# Side-chain replacements in a minibinder against ferredoxin

The target was ferredoxin from an unclassified Mycobacteroides.

Target sequence: MKVSADADMCFGSGLCARMVPEVFGADSEGIVLVRGADPDGFTTVHGRQVAAVKQVSLACPAGAVTVTG

Starting minibinder sequence: SPEFDRQIAELMKGMSPRVRKRLEEVLAEAEKLLEELEENGLDGLLRTVRGMQDRLVAKIRKFADSDEMLMRIIESFLVNVNFIRGEMDAALN

Predicted starting complex, target first:
Amino acid sequence: MKVSADADMCFGSGLCARMVPEVFGADSEGIVLVRGADPDGFTTVHGRQVAAVKQVSLACPAGAVTVTG
Amino acid sequence: SPEFDRQIAELMKGMSPRVRKRLEEVLAEAEKLLEELEENGLDGLLRTVRGMQDRLVAKIRKFADSDEMLMRIIESFLVNVNFIRGEMDAALN
């Protein structure tokens, strides 16, 4: 599974980085960063973290967190 | 802030009564959180919530093209408000 985050869609609370710190970081303003992202902004999520990442995507219904199989 | 209040009032003109009512409820929750953060001197969290308000305005302007999308944006904002409330509660214990 691959995941990305759109900073424009982020509220800047730090929620993503708190919930799944292995996948998400936050800048000094709390805006989401994807750790180890490739040039198109995606990183691969290992199977154990899939449920946690899906939970984070529910917090951002405007598509701030995008997941693809 | 007076600027945020003005921007929100402008955006509400185009909203259905259902969406407007929900936004008002959610904004009231955010205002209560801001008051508590200010009273307790939690300046970092206070700055974070004020930034979230600015982003709410921006997201409504940029992405809301239906009542359904508006409701999704509003509910997501509330999820983030409740997250910060949890952070405040932890900091005060």

Every structure and binding outcome here was computed, and none was tested by experiment.

## R6K and R20V

Provided R6K and R20V were both present, the binder's predicted hold on the target stayed about the same. These positions, in the binder's first and second helices, made no lasting contact with ferredoxin before or after. The starting design remained our template, the best design so far and the basis for the next mutant.

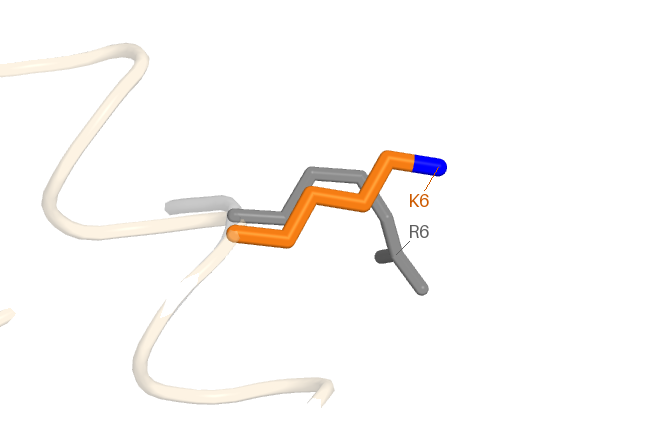
R6K, with no target residue near enough to draw; close-ups show old side chains in gray, new ones in orange and target residues in blue. Throughout, dashed lines are the polar contacts of just the one model drawn; some don't hold up in repeat predictions, and the text doesn't count them.

## K59M

The predicted affinity conferred by K59M exceeded that of the template. In the binder's third helix, Lys59 had hydrogen-bonded to the backbone of the target's Asp8, Met9 and Cys10 while lying against Met9, Cys10 and Phe11. Methionine gave up the hydrogen bonds and kept the packing. Perhaps this largely nonpolar patch suited an uncharged chain better. K59M entered the template.

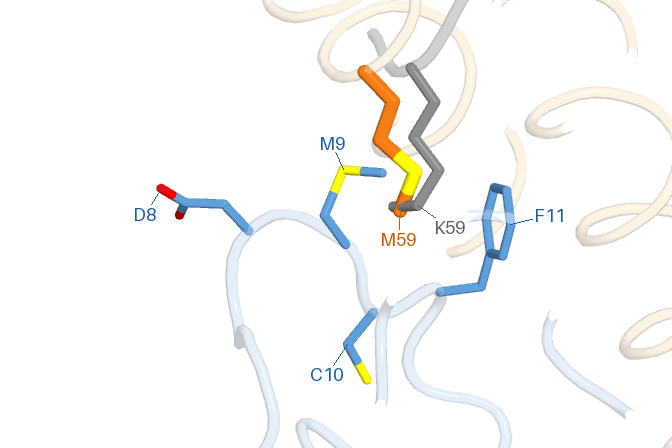
K59M beside the target's Asp8, Met9, Cys10 and Phe11.

## G51F and R55H

The mutant carrying G51F and R55H was predicted to associate far less readily than the template, and it had no reliable binding pose. In the third helix, binder Gly51 had made no stable contact. Binder Arg55, however, had rested on the target's Phe11 and Ile31, hydrogen-bonded to the Phe11 backbone and formed a salt bridge with Glu29. A shorter, mostly neutral histidine could hardly do all that, but the added phenylalanine may also have interfered. Both were dropped.

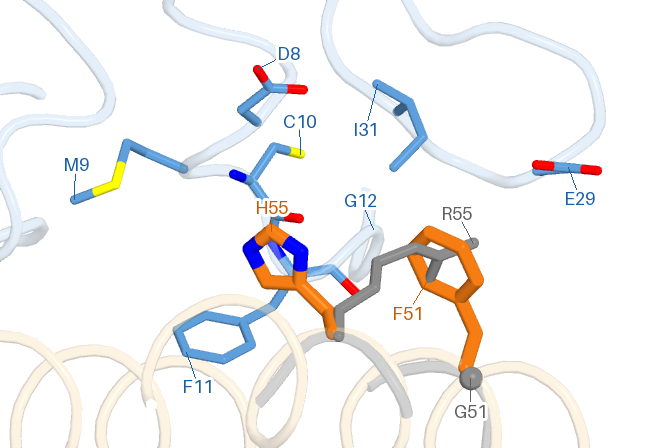
G51F and R55H, laid onto the template's pose, with target residues including Phe11, Glu29 and Ile31.

## F83Q

For F83Q, the model expected binding to fall sharply. Phe83, in the binder's fourth helix, had covered the target's Ser13, Gly14, Leu15 and Arg18, and with glutamine no convincing complex emerged. A flexible polar chain was probably a poor substitute for that broad, flat ring. Phe83 stayed.

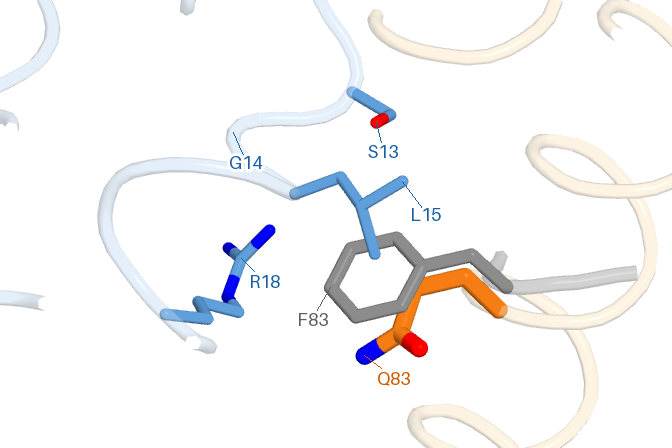
F83Q with the target's Ser13, Gly14, Leu15 and Arg18.

## N80D

With N80D in place, the binder's hold was predicted to tighten. Like asparagine, aspartate at this fourth-helix position nestled against the target's Phe11 and Ser13 and hydrogen-bonded to Ser13. Elsewhere, binder Arg72 gained a hydrogen bond to the backbone of target Pro61. The carboxylate may have been a better acceptor in much the same shape, though the local contacts did not show this. N80D was carried forward.

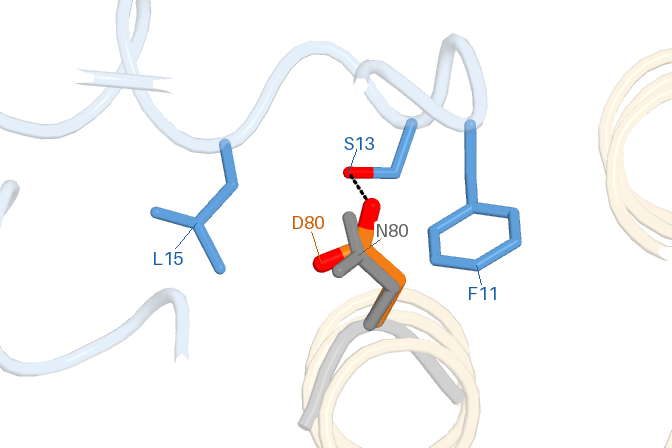
N80D with the target's Phe11, Ser13 and Leu15.

## L56M

The computed affinity with L56M trailed far behind the template's. Leu56, in the binder's third helix, had leaned on the target's Phe11, whereas the mutant could not be placed with confidence. Methionine is hydrophobic too, so we might infer that leucine's compact, branched shape mattered. The template kept leucine.

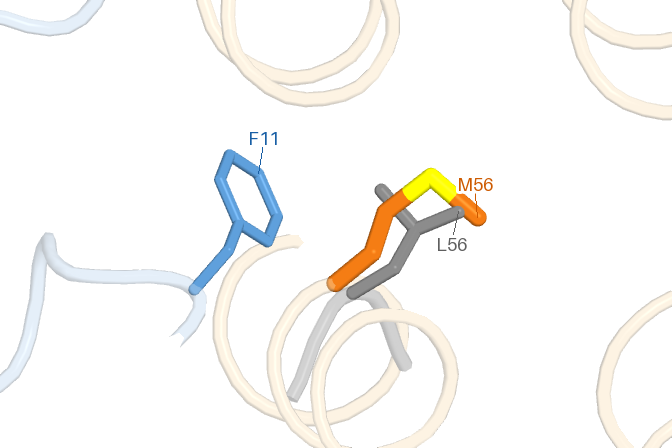
L56M, overlaid on the template's pose, beside the target's Phe11.

## M59D and D80E

In the prediction, the M59D and D80E mutant bound far less readily than the template, with no dependable pose. Aspartate at binder position 59 put a short, charged group where methionine had met the target's Met9, Cys10 and Phe11. Glutamate at binder position 80 lengthened a side chain that already reached target Ser13. Either could have been responsible, and neither was kept.

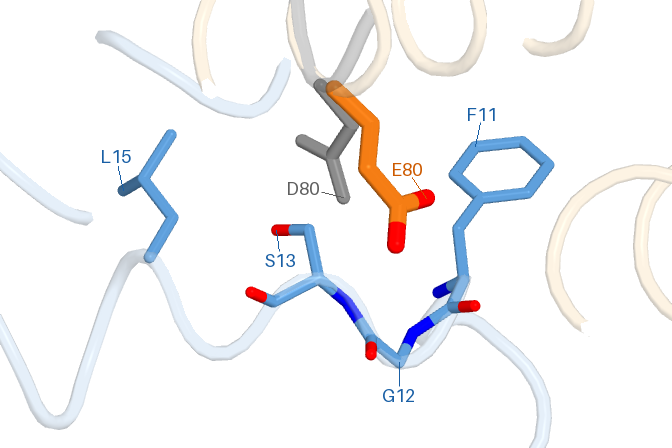
D80E, superimposed on the template's pose, with the target's Phe11, Gly12, Ser13 and Leu15.

## R72L

For R72L, binding was expected to drop steeply. Arg72, in the binder's fourth helix, had donated a hydrogen bond to the backbone of target Pro61. Leucine has neither a side-chain donor nor arginine's reach, which may be why the mutant found no credible pose. Arg72 was retained.

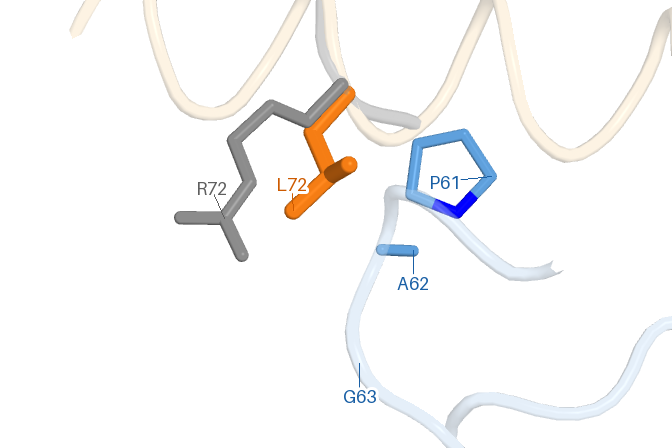
R72L, laid onto the template's pose, near the target's Pro61, Ala62 and Gly63.

## D80V

Once D80V was present, the modelled hold loosened greatly, and the binder's placement became uncertain. Valine could not reproduce the hydrogen bond from binder Asp80 to target Ser13, and its branching close to the backbone is unfavorable in helices. This spot seemed to call for a polar group, even beside the target's Phe11. Asp80 stayed.

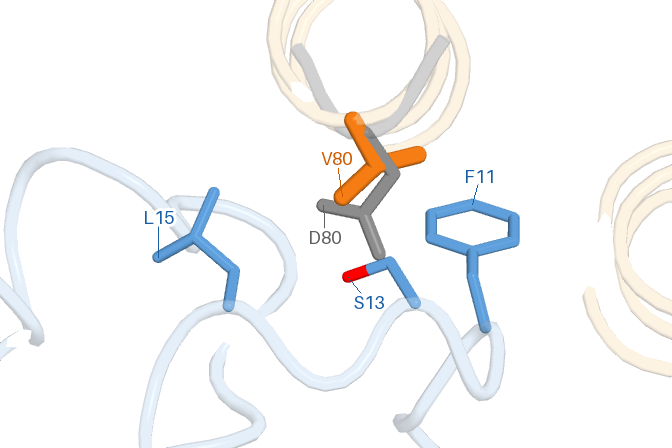
D80V with the target's Phe11, Ser13 and Leu15.

## M69R

The predicted affinity conferred by M69R roughly equalled the template's. Met69, in the binder's fourth helix, had only grazed the target's Met9 and Ala62, and arginine made no persistent contact. The hydrogen bond from binder Arg72 to target Pro61 also disappeared, so that bond alone probably did not explain Arg72's value. The template was unchanged.

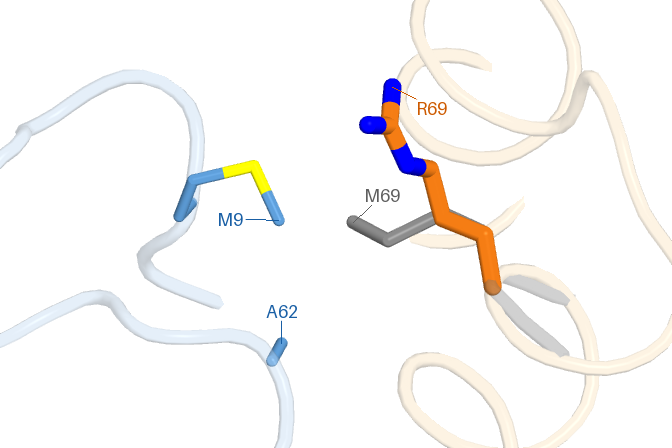
M69R near the target's Met9 and Ala62.

## K62R and V79N

The mutant with K62R and V79N was predicted to associate more readily than the template. In the binder's third helix, Arg62 preserved lysine's salt bridge to target Asp8. In the fourth, Val79 had been only brushing the target's Leu15, Ala59 and Pro61, whereas Asn79 hydrogen-bonded to the Ala59 backbone.

The neighbors adjusted as well. Binder Ser76 traded packing on target Ala62 for a hydrogen bond to its backbone and settled against target Cys60, while binder Arg72 switched from hydrogen bonding to packing on target Pro61. Better pairing with the target's backbone was a plausible cause, but neither replacement was tried alone. Both joined the template.

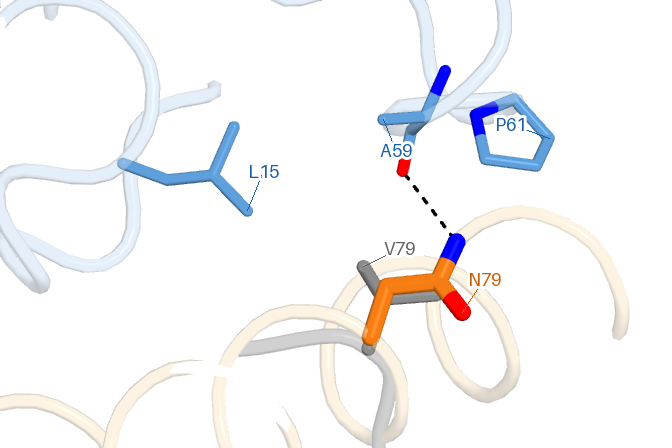
V79N with the target's Leu15, Ala59 and Pro61.

## F63M and I73N

For F63M with I73N, the model expected much weaker binding. Phe63, in the binder's third helix, had lain across the target's Asp8 and Met9, but methionine retained only Met9. In the fourth helix, Ile73 had lightly touched the target's Met9, Phe11 and Ala62, and asparagine sat against Ala62 alone. Binder Met59 also lost contact with target Cys10. Together, the replacements seemed to thin the hydrophobic cover over this loop, and both were discarded.

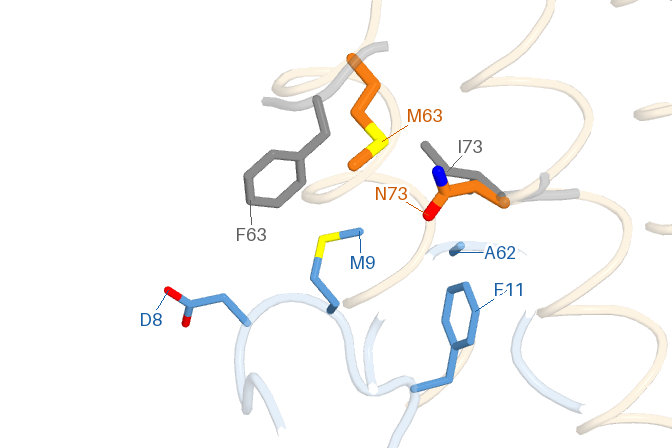
F63M and I73N with the target's Asp8, Met9, Phe11 and Ala62.

## E31R

Provided E31R was present, the predicted hold remained much as it was. This position in the binder's second helix had no regular contact with the target in either form, which presumably let it tolerate a charge reversal. The replacement was not adopted.

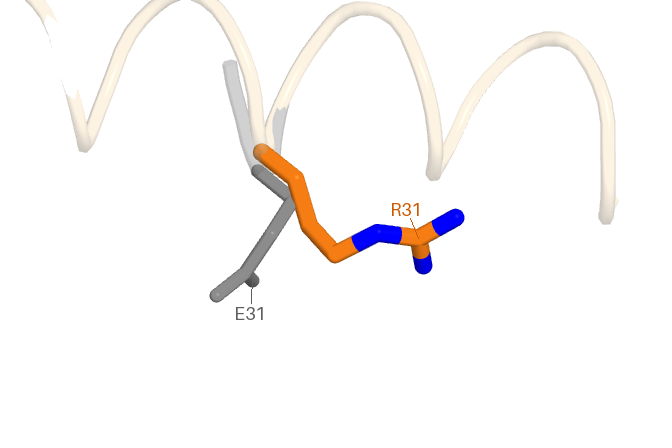
E31R, with no target residue close enough to draw.

## F77Y and D80Q

The computed affinity with F77Y and D80Q trailed that of the template. In the binder's fourth helix, Tyr77 still met target Phe11, and Gln80 kept aspartate's contacts with Phe11 and Ser13, hydrogen bond included. So the contacts did not explain the decline. The added hydroxyl or the longer, neutral chain may have fitted less comfortably, and neither was kept.

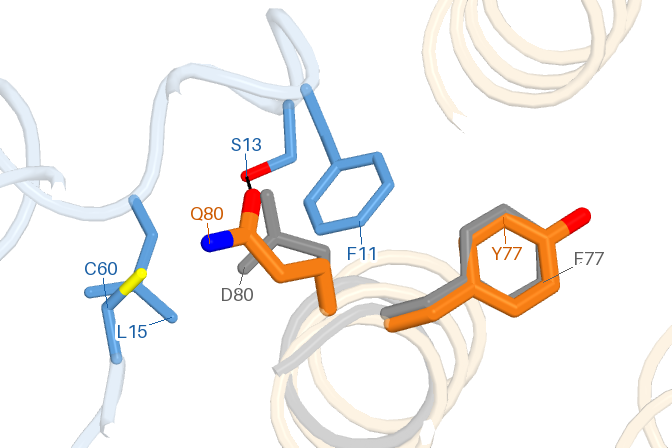
F77Y and D80Q with the target's Phe11, Ser13, Leu15 and Cys60.

## D54N

The D54N mutant was predicted to bind about as readily as the template. Although it lay in the binder's third helix, next to Arg55, neither aspartate nor asparagine engaged the target. Binder Arg72 picked up a contact with target Ala62, without evident benefit. Asp54 stayed.

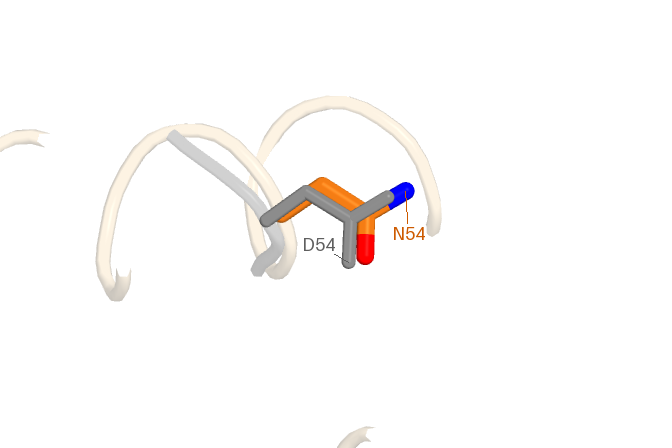
D54N, with no target residue within drawing range.

## R72G

For R72G, binding was expected to fall a long way. Binder Arg72 had been packing against target Pro61, and glycine merely skimmed Pro61 and Ala62. Glycine also tends to destabilize helices, but leucine does not and had fared badly too. Arginine's length or charge was therefore the likelier common factor, and the template kept it.

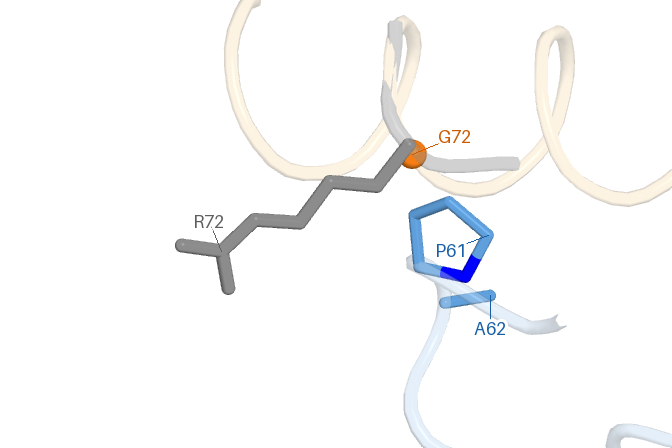
R72G with the target's Pro61 and Ala62.

## A58E

With A58E present, the modelled hold tightened. Yet neither alanine nor glutamate at this third-helix position made a sustained contact with the target, so the contacts offered no explanation. Glutamate might have steadied the helix by pairing with the binder's own Arg55 or Arg62, though that was conjecture. A58E went into the template.

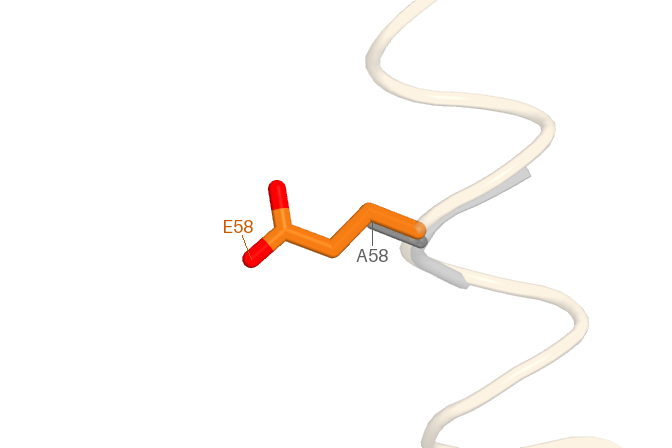
A58E, with no target residue near enough to show.

## L56W

The predicted affinity conferred by L56W fell far short of the template's, and no trustworthy pose emerged. Tryptophan was probably too bulky for the space binder Leu56 filled against target Phe11. Taken with the methionine mutant, this suggested that the position needed a particular shape as well as hydrophobicity. Leu56 remained.

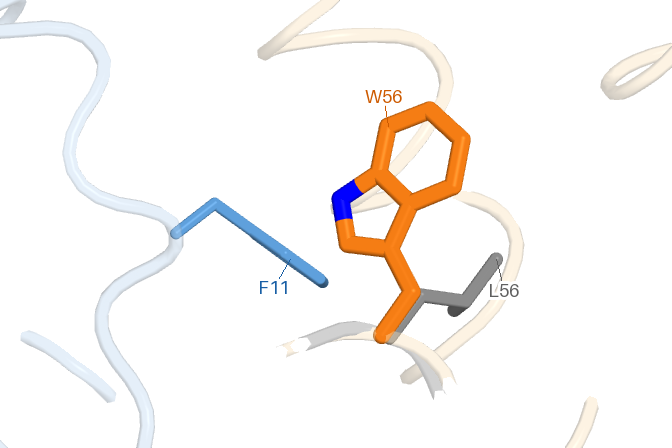
L56W, overlaid on the template's pose, beside the target's Phe11.

## R62Y

The R62Y mutant was predicted to associate much less readily than the template, and its position on the target was unresolved. Both lysine and arginine at binder position 62 had formed a salt bridge with target Asp8. Neutral tyrosine could not, so the missing positive charge was a likely cause. Arg62 was kept.

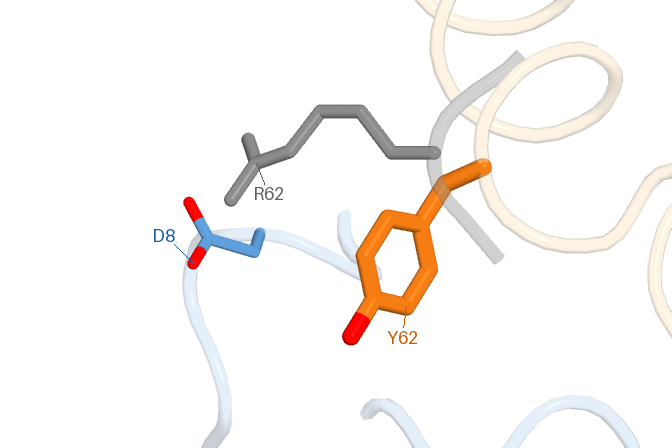
R62Y, laid onto the template's pose, beside the target's Asp8.

## The final design and what this target wanted

The best design overall carried A58E, K59M, K62R, V79N and N80D. It was predicted to bind far better than the starting design, with a confidently modelled interface.

Final sequence: SPEFDRQIAELMKGMSPRVRKRLEEVLAEAEKLLEELEENGLDGLLRTVRGMQDRLVEMIRRFADSDEMLMRIIESFLNDVNFIRGEMDAALN

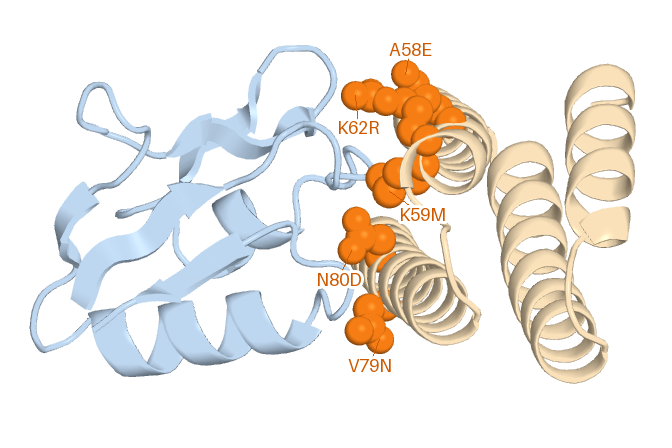
The final complex, with the target in pale blue, the binder in pale orange and side chains that differ from the start as orange spheres.

The predictions favored a binder whose third and fourth helices laid close-fitting hydrophobic side chains over the target's stretch from Met9 to Leu15. Binder Met52, Leu56, Met59 and Phe77 gathered around target Phe11, with binder Phe63 on target Met9 and binder Phe83 spanning Ser13, Gly14, Leu15 and Arg18. Methionine was preferred to lysine at binder position 59, leucine to methionine or tryptophan at 56, and the aromatic ring to glutamine at 83.

Alongside that packing, they favored short polar groups, above all binder Asp80 against target Ser13. The binder's Asn79 and Ser76 met the backbone of target Ala59 and Ala62, although their separate worth was not established. Long, charged side chains completed the interface: binder Arg55 paired with target Glu29, binder Arg62 with target Asp8 and binder Glu87 with target Arg18, while binder Arg72 lay on target Pro61.

The changes to avoid, by these predictions, were reshaping the binder's Leu56, removing its ring at 83, putting valine at 80, and giving up the long, basic side chains at 62 or 72. Replacements away from the interface mostly made little difference, with Glu58 the favorable but unexplained exception.